Target, a TonB C-terminal domain-containing protein from Chondromyces crocatus: MTGDVPKIDQKLAKLTDKIATCIADHGGLSAKSATLKLQFLVRTTGRAESVEIASKKSISDEAAQCVRTLLKGRSVGTPSDDPTGVTLTITLKPR

Starting antibody Fv: VH: QVQLQHSGGGLEQPGGSLRISCAASGFTLSNYAMSWVRQAPGKGLQWVSTIYSIRGSIHYADSVRGRFTVSRDTSKNMVYLQMNSLRVEDTALYYCVKMSDTFEFWGQGTLVTVSS VL: DIQMTQSPATLSVSPGETVTLSCRASQSDDVDVAWYRHKAGQAPMILVSGNFERASGAPARFSGSGYGTEFTLTITSLQSEDFAVYYCLQDDDTPYTFGQGTKVEVK

Computed backbone of the complex, before any changes:
Amino acid sequence: MTGDVPKIDQKLAKLTDKIATCIADHGGLSAKSATLKLQFLVRTTGRAESVEIASKKSISDEAAQCVRTLLKGRSVGTPSDDPTGVTLTITLKPR
Amino acid sequence: QVQLQHSGGGLEQPGGSLRISCAASGFTLSNYAMSWVRQAPGKGLQWVSTIYSIRGSIHYADSVRGRFTVSRDTSKNMVYLQMNSLRVEDTALYYCVKMSDTFEFWGQGTLVTVSS
Amino acid sequence: DIQMTQSPATLSVSPGETVTLSCRASQSDDVDVAWYRHKAGQAPMILVSGNFERASGAPARFSGSGYGTEFTLTITSLQSEDFAVYYCLQDDDTPYTFGQGTKVEVK
Repeated sequence: MTGDVPKIDQKLAKLTDKIATCIADHGGLSAKSATLKLQFLVRTTGRAESVEIASKKSISDEAAQCVRTLLKGRSVGTPSDDPTGVTLTITLKPR
Repeated sequence: QVQLQHSGGGLEQPGGSLRISCAASGFTLSNYAMSWVRQAPGKGLQWVSTIYSIRGSIHYADSVRGRFTVSRDTSKNMVYLQMNSLRVEDTALYYCVKMSDTFEFWGQGTLVTVSS
Repeated sequence: DIQMTQSPATLSVSPGETVTLSCRASQSDDVDVAWYRHKAGQAPMILVSGNFERASGAPARFSGSGYGTEFTLTITSLQSEDFAVYYCLQDDDTPYTFGQGTKVEVK
């Protein structure tokens, strides 16, 4: 995560269970690891805007869209600059 | 289909103990955070506790910390709330909740009455 | 802890009306607020999640919005099943805190 959205690491940690729910609801993981990359903007509201899936590997379209929807409009923290671009890479492994 | 079946409610004296249960079907319990929420007669909703699936942590409201214990048995797909040192204020309808982004799916609740 | 204050406490309205329910958070930090309908004798039902997304299964007449510490739930064309108690919830992290509730009753 970047220093441009100082609280984003705290928010991401709290999203771990919610992201896992998206995976569980949409087929789970069959591979040893999966990757999801998302890009979004943060403005003075501190909410994620224009959330897009940049790439994915070994994760269903439905699970990826679920995670995108989780982030859309979500509080991620006040940015240091308006606007701030964020690239989020999530690596998922079976427990 | 998702179902949450409550059991174990009833009447207890102050200082007593009671265990209430929630049987889950239609989903694998270990994949989801689970919460207990209660509603005292004539009052609003009050969060009691959450057991997280990924983080593994268990969190309690201040009013019950040290007296209530959440547990689960993933082999039986059950969640439990052990309530010790009961107080009159613990009288409520207790809901078991399957968590997603928020408090997604609620059971119908079980009534716990604490009176002398 | 974040306190959630709902207003009004009670709202008397007729079917078909559009109503707006309010919820205020005690902190100005970014807060995610969800909304629930609780009909007597039933379990609470999620309507709008903390990012203003309508929950799966929630009728299209429900919408949420918010800015800063102020959050609203709007119900357009109120139906008979909408006479119930509504709760807002800060669901960002523990301790999770509900508002006191707004009772919507028939005029």

Binder residues carry the prefix H: or L: for the heavy or light chain and are numbered sequentially along each, while target residues have no prefix. The site combined a helical stretch from K7 to D25, a second stretch from T69 to T78, and loop residues including R47 and R95. In the starting design, the heavy chain lay mainly along T16 to D25, and the light chain faced K7, K11, K14, R47, K72 and R74. All structures and effects on binding here are a model's predictions, not measured results.

L:N51W yielded a binder predicted to grip the target far less firmly than the running best, then the starting design. In CDR-L2, the asparagine had hydrogen-bonded to the backbone of T69, L70 and K72 while resting against G73 and R74. The variant could not be placed reliably. A bulky indole probably could not reproduce the close fit of a small amide.

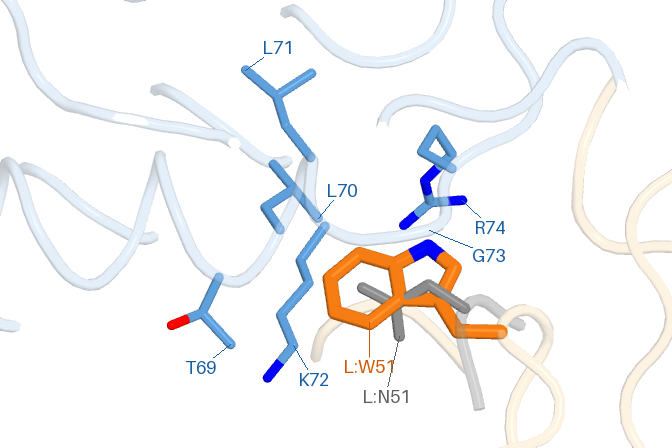
L:N51W beside T69, L70, K72, G73 and R74, with the old side chain gray, the new one orange and target residues blue. Here and below, any dashes link polar atoms that lie close in one sampled model; the description keeps to bonds found in a majority of the models.

In terms of predicted binding, H:D101N with L:F52Q made the binder far inferior to the running best. H:D101 in CDR-H3 had contacted K18 and formed a salt bridge with R74, and L:F52 in CDR-L2 had lain against R47. No dependable binding mode emerged. Losing either the charge or the aromatic surface could have been responsible.

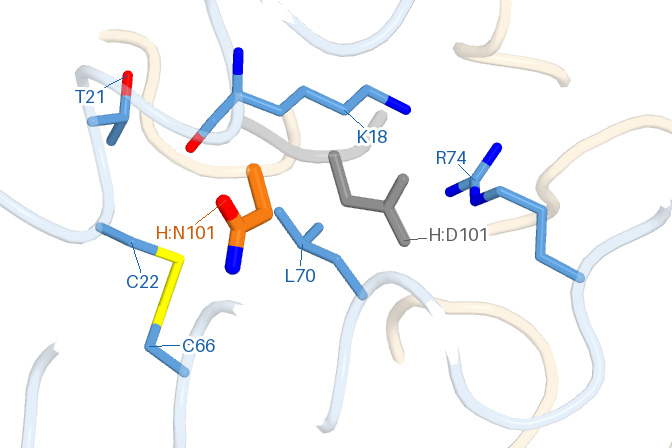
H:D101N with K18, T21, L70 and R74.

Bottom line on L:D30E: predicted binding was essentially unaffected, and the swap was not kept. This CDR-L1 aspartate had only grazed K11, S75, G77 and T78, whereas the glutamate variant made a backbone hydrogen bond to K11. The position seemed to have room for a longer side chain of the same charge.

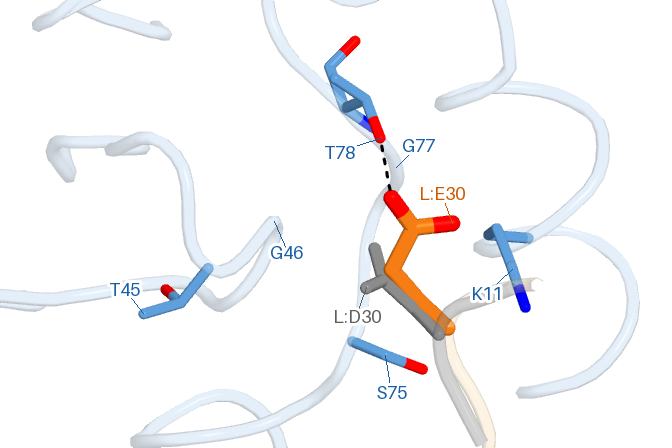
L:D30E with K11, S75, G77 and T78.

H:Y32R with H:I54T rendered the binder less potent in the predictions. The CDR-H1 tyrosine had rested on T21 and hydrogen-bonded to D25, and the CDR-H2 isoleucine had covered T16, D17 and A20. The variant's position was uncertain. Both swaps reduced nonpolar surface facing the helix, a plausible cost that could not be assigned to either alone.

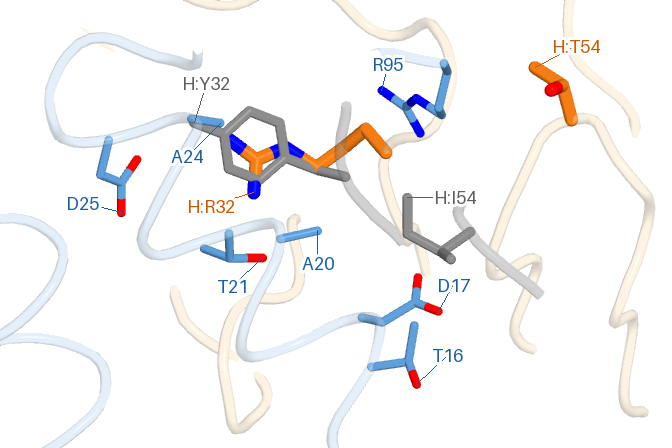
H:Y32R and H:I54T laid onto the earlier design's pose, with T16, D17, A20, T21 and D25.

When H:N31D and H:I54L were introduced, modelled binding weakened sharply, leaving no trustworthy complex. H:N31 in CDR-H1 had touched A24, so an acid there might have been repelled by neighbouring D25. Leucine kept the hydrophobicity of H:I54 but branched differently, which might have spoiled the fit over T16, D17 and A20. The two effects were not separated.

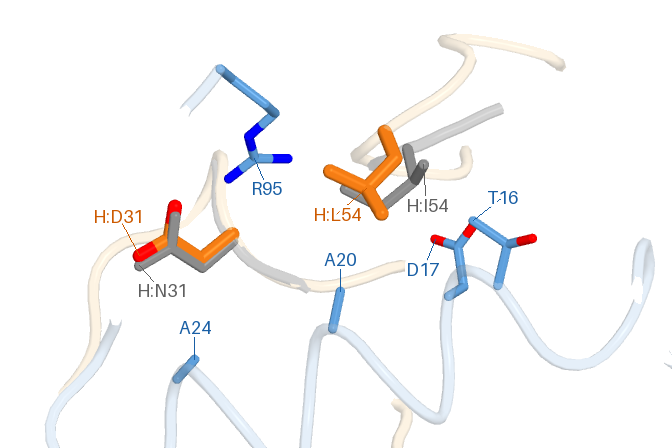
H:N31D and H:I54L laid onto the earlier design's pose, with T16, D17, A20 and A24.

Swapping in L:E53Y and L:D92Q left a much weaker predicted binder. L:E53 in CDR-L2 had touched T69 and paired with K72, while L:D92 in CDR-L3 had bridged K11 and K14. The model could not settle on a placement. Both swaps took an acid away from target lysines, and either or both may have mattered.

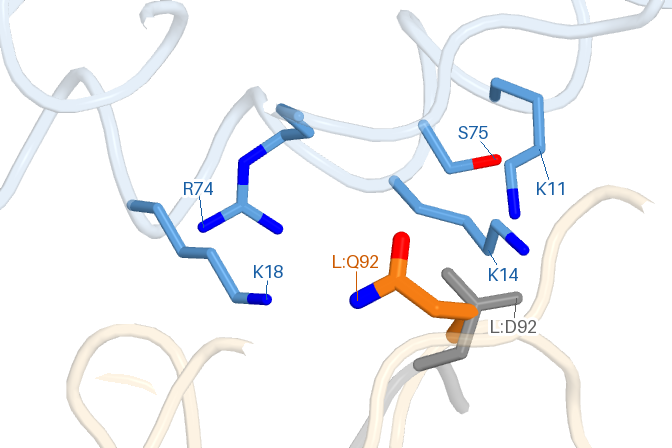
L:D92Q with K11, K14, K18 and R74.

L:D93N gave a binder expected to hold the target far less firmly than the running best. The CDR-L3 aspartate had lain against K14 in a salt bridge, and without it the docking was unreliable. Since asparagine is nearly the same size and shape, the missing negative charge was the likeliest cause.

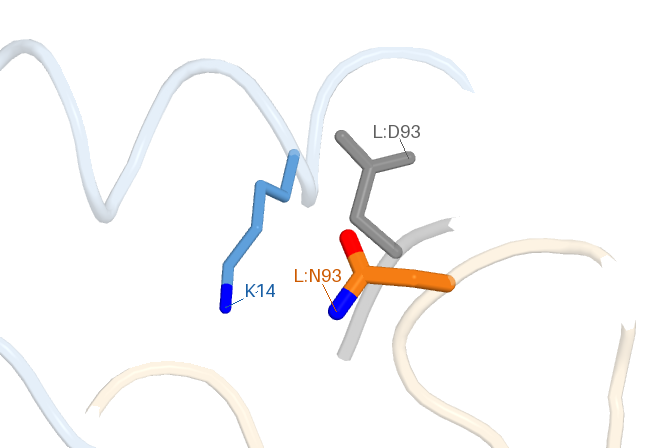
L:D93N with K14.

For predicted binding, L:D30Q put the binder far below the running best, with no credible pose to inspect. The aspartate's faint contacts with K11, S75, G77 and T78 gave little warning of this. However, glutamate had been tolerated and the similarly sized glutamine was not, suggesting that charge mattered near this basic surface even without a steady salt bridge.

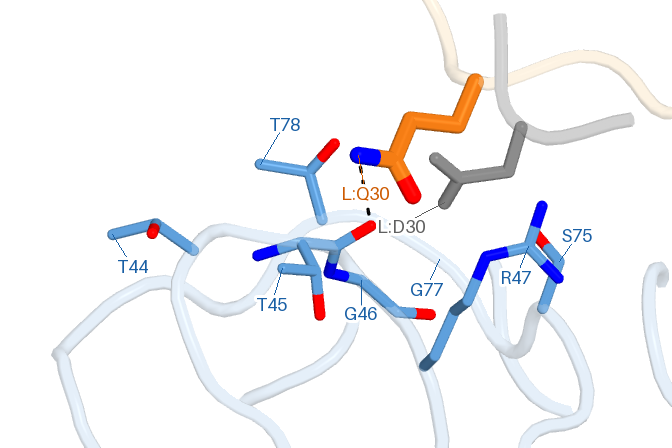
L:D30Q with R47, S75, G77 and T78.

The bottom line on L:V31G with L:E53N was much poorer predicted binding. L:V31 in CDR-L1 had made a backbone hydrogen bond to R47, and L:E53 had paired with K72. The new arrangement remained unresolved. Glycine could have loosened the loop, and asparagine could not form the salt bridge, but neither swap was tested alone.

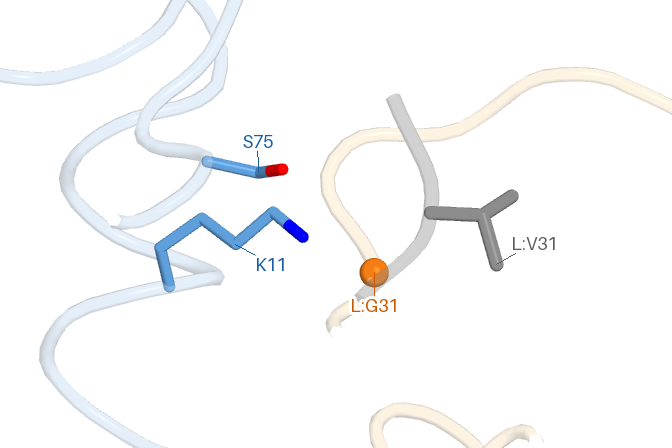
L:V31G laid onto the earlier design's pose, with K11 and S75.

H:R55S made the binder less potent by prediction, and its placement became doubtful. This CDR-H2 arginine had only brushed D17, so direct contacts did not explain the loss well. Its positive charge may have helped draw the loop toward that acid.

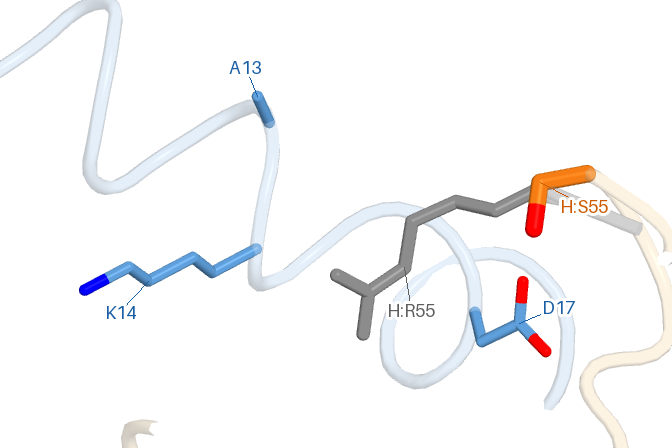
H:R55S with A13, K14 and D17.

With H:T102S and L:V31I introduced, predicted binding improved, and this variant became the running best. Neither threonine nor serine at H:102 in CDR-H3 made lasting contact with the target. L:I31 kept the valine's backbone hydrogen bond to R47 and added one to S75, while the backbones of H:S30 and H:S53 gained hydrogen bonds to R95. Because the new bonds involved backbone, a small adjustment of the loops seemed likely, though neither swap could be credited alone.

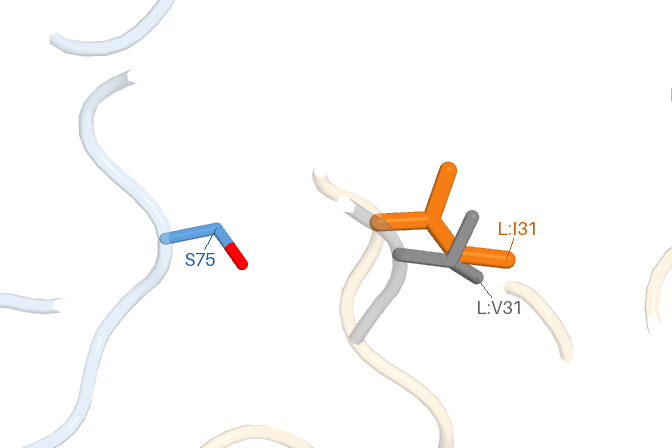
L:V31I with S75.

Swapping in H:F103R left a stronger predicted binder, which was carried forward. The CDR-H3 phenylalanine had not engaged the target consistently, but arginine lay against D25 and hydrogen-bonded to its backbone. A long, positive side chain plausibly suited this acidic end of the helix. Elsewhere, H:Y32 settled against D25 and L:D91 paired with K18. The H:D101 backbone bond to K18 was lost, as was the packing of H:I54 against R95 and of L:D93 against K14.

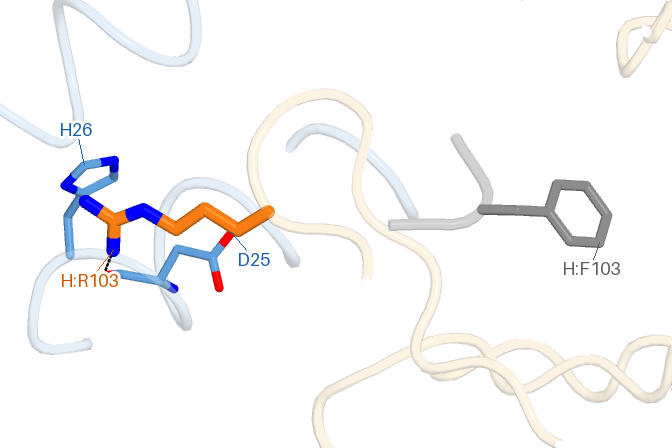
H:F103R with D25 and H26, the old binder laid onto the new pose.

H:S53V yielded a binder modelled to grip about as firmly as the running best, and was not adopted. This CDR-H2 serine had made backbone hydrogen bonds to D17 and R95, plus a side-chain bond to D17. Valine kept the backbone bond to D17 and leaned on R95, while H:R55 gained a salt bridge with D17 and hydrogen bonds to D17 and K14. Those gains may have offset the missing hydroxyl.

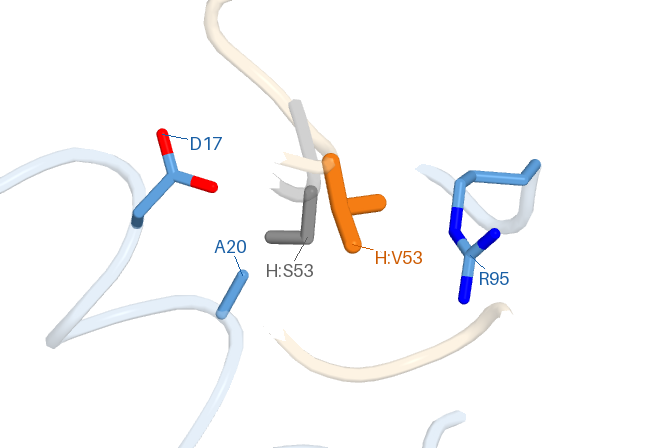
H:S53V with D17, A20 and R95.

In computed binding, H:R103K was on par with the running best, so arginine stayed. Lysine only skimmed D25 and H26, giving up the arginine's close contact and its hydrogen bond to the D25 backbone. The advantage over phenylalanine therefore seemed to owe more to a positive, flexible side chain than to that particular bond.

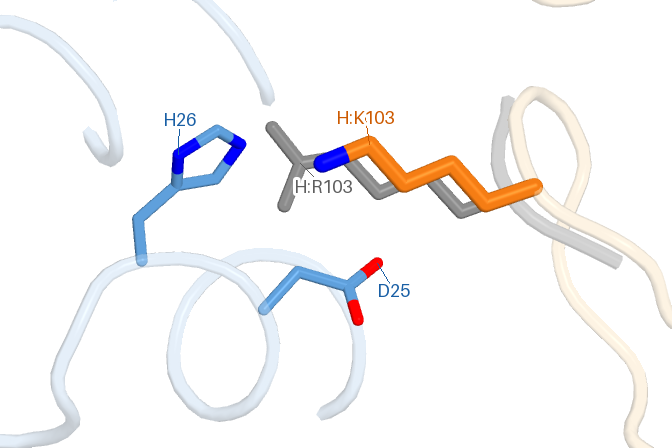
H:R103K with D25 and H26.

The verdict on H:A33S was improved predicted binding, and it joined the running best. Alanine and serine at this CDR-H1 position both made only glancing contact with D17, so the swap's own contacts did not explain the gain. H:I54 returned to R95, and H:R55 lay against K14 and hydrogen-bonded to its backbone. Meanwhile, H:S53 lost its side-chain bond to D17 and L:D91 its salt bridge with K18. The added hydroxyl may have acted indirectly, by repositioning CDR-H2.

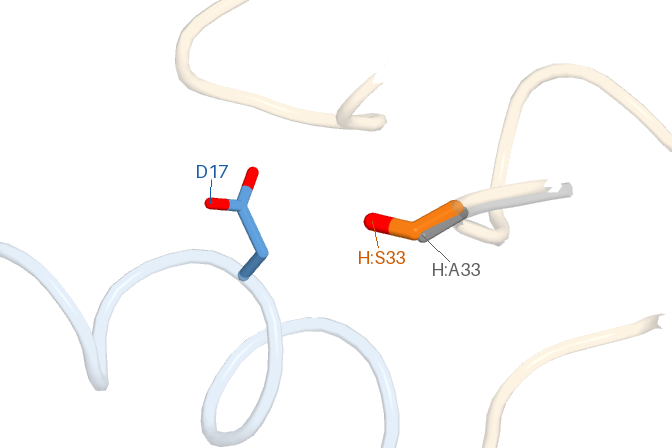
H:A33S with D17.

H:S53D rendered the binder far less potent in the model. The serine's backbone bonds to D17 and R95 gave way to a marginal contact with D17, and H:S100 and H:R103 both lost their hold on D25. Since neutral valine had been tolerated, repulsion between the new carboxylate and D17 was a reasonable explanation, with the disturbance spreading along the helix.

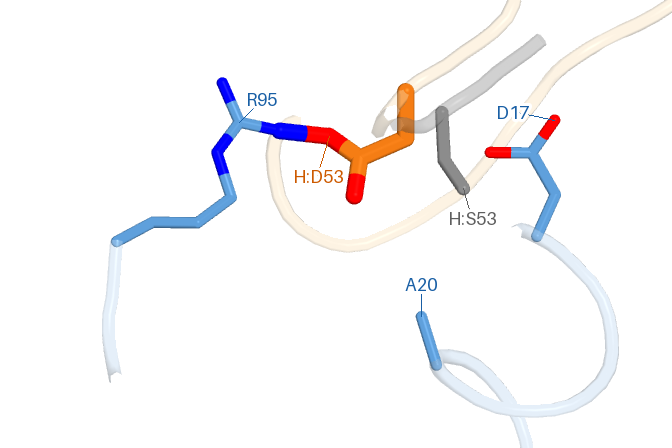
H:S53D with D17, A20 and R95.

When L:N51R was introduced, predicted binding weakened greatly. Arginine touched T69 and R74 and kept the hydrogen bond to the K72 backbone, but lost those to T69 and L70 and brought a positive charge close to R74. The H:D101 salt bridge with R74 disappeared, along with backbone bonds from L:D30 to K11 and L:I31 to R47. New pairings of L:D32 with K18 and L:D92 with R74 did not compensate. As with tryptophan, excess size was a likely problem, here compounded by repulsion.

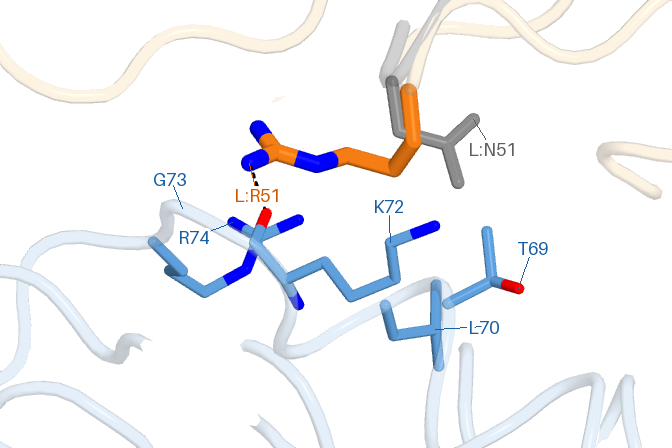
L:N51R with T69, L70, K72, G73 and R74, the old binder laid onto the new pose.

Swapping in L:D92E left an about equally good predicted binder, and the aspartate was retained. Glutamate preserved the salt bridges with K11 and K14, whose flexible side chains presumably accommodated the extra length. H:S53 traded its backbone bond to R95 for a side-chain bond to D17, and L:D91 paired with K18 again.

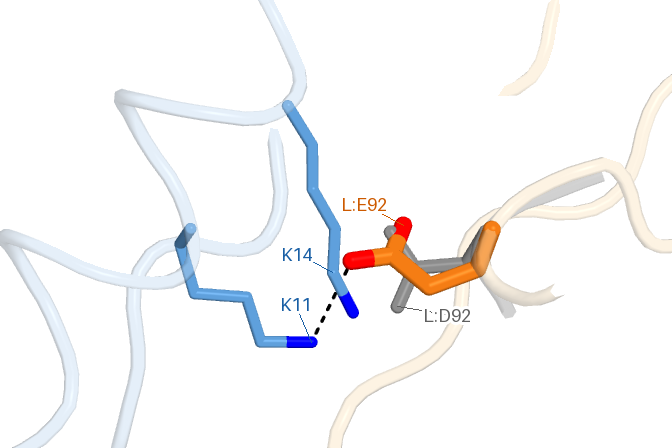
L:D92E with K11 and K14.

The best design overall carried H:A33S, H:T102S, H:F103R and L:V31I. It was predicted to bind far better than the starting design, and its interface was modelled with confidence.

Final sequence: VH: QVQLQHSGGGLEQPGGSLRISCAASGFTLSNYSMSWVRQAPGKGLQWVSTIYSIRGSIHYADSVRGRFTVSRDTSKNMVYLQMNSLRVEDTALYYCVKMSDSREFWGQGTLVTVSS VL: DIQMTQSPATLSVSPGETVTLSCRASQSDDIDVAWYRHKAGQAPMILVSGNFERASGAPARFSGSGYGTEFTLTITSLQSEDFAVYYCLQDDDTPYTFGQGTKVEVK

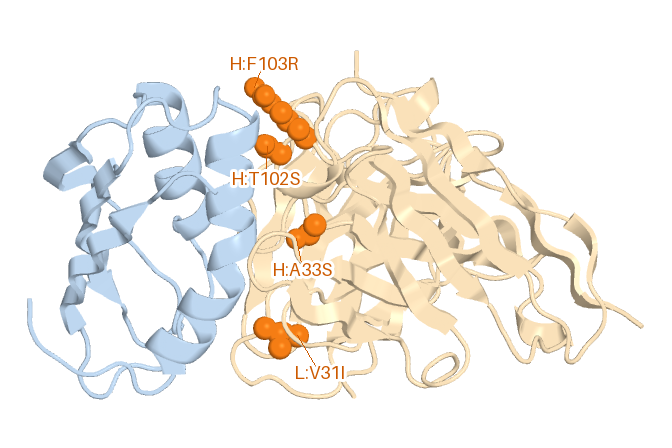
The whole final complex, with the target pale blue, the binder pale orange and side chains that differ from the start as orange spheres.

The predictions favored acids facing the target's basic surface: L:D30 at K7, L:D32 at R47 and R74, L:E53 at K72, L:D92 at K11 and K14, L:D93 at K14, and H:D101 at K18 and R74. Glutamate served as well as aspartate at L:30 and L:92, but every variant that neutralized one of these acids fared much worse. That evidence was cleanest at L:30 and L:93, came from paired swaps at L:53, L:92 and H:101, and was absent for the untested L:32. Against the backbone of T69, L70 and K72, the small amide of L:N51 was preferred.

Along the helix's acidic residues, the model favored the opposite charge, with H:R55 near D17 and arginine or lysine at H:103 near D25. H:53 accepted a small neutral residue, and serine was preferred to alanine at H:33. H:Y32, H:I54 and L:F52 supplied packing surface, and they are sensible to keep, although they were only changed in pairs. L:I31 and H:S102 were favored together. The clearest things to avoid, by these predictions, were removing negative charge from the light chain's binding loops, placing an acid at H:53, stripping the arginine from H:55, and putting a large or positive side chain at L:51.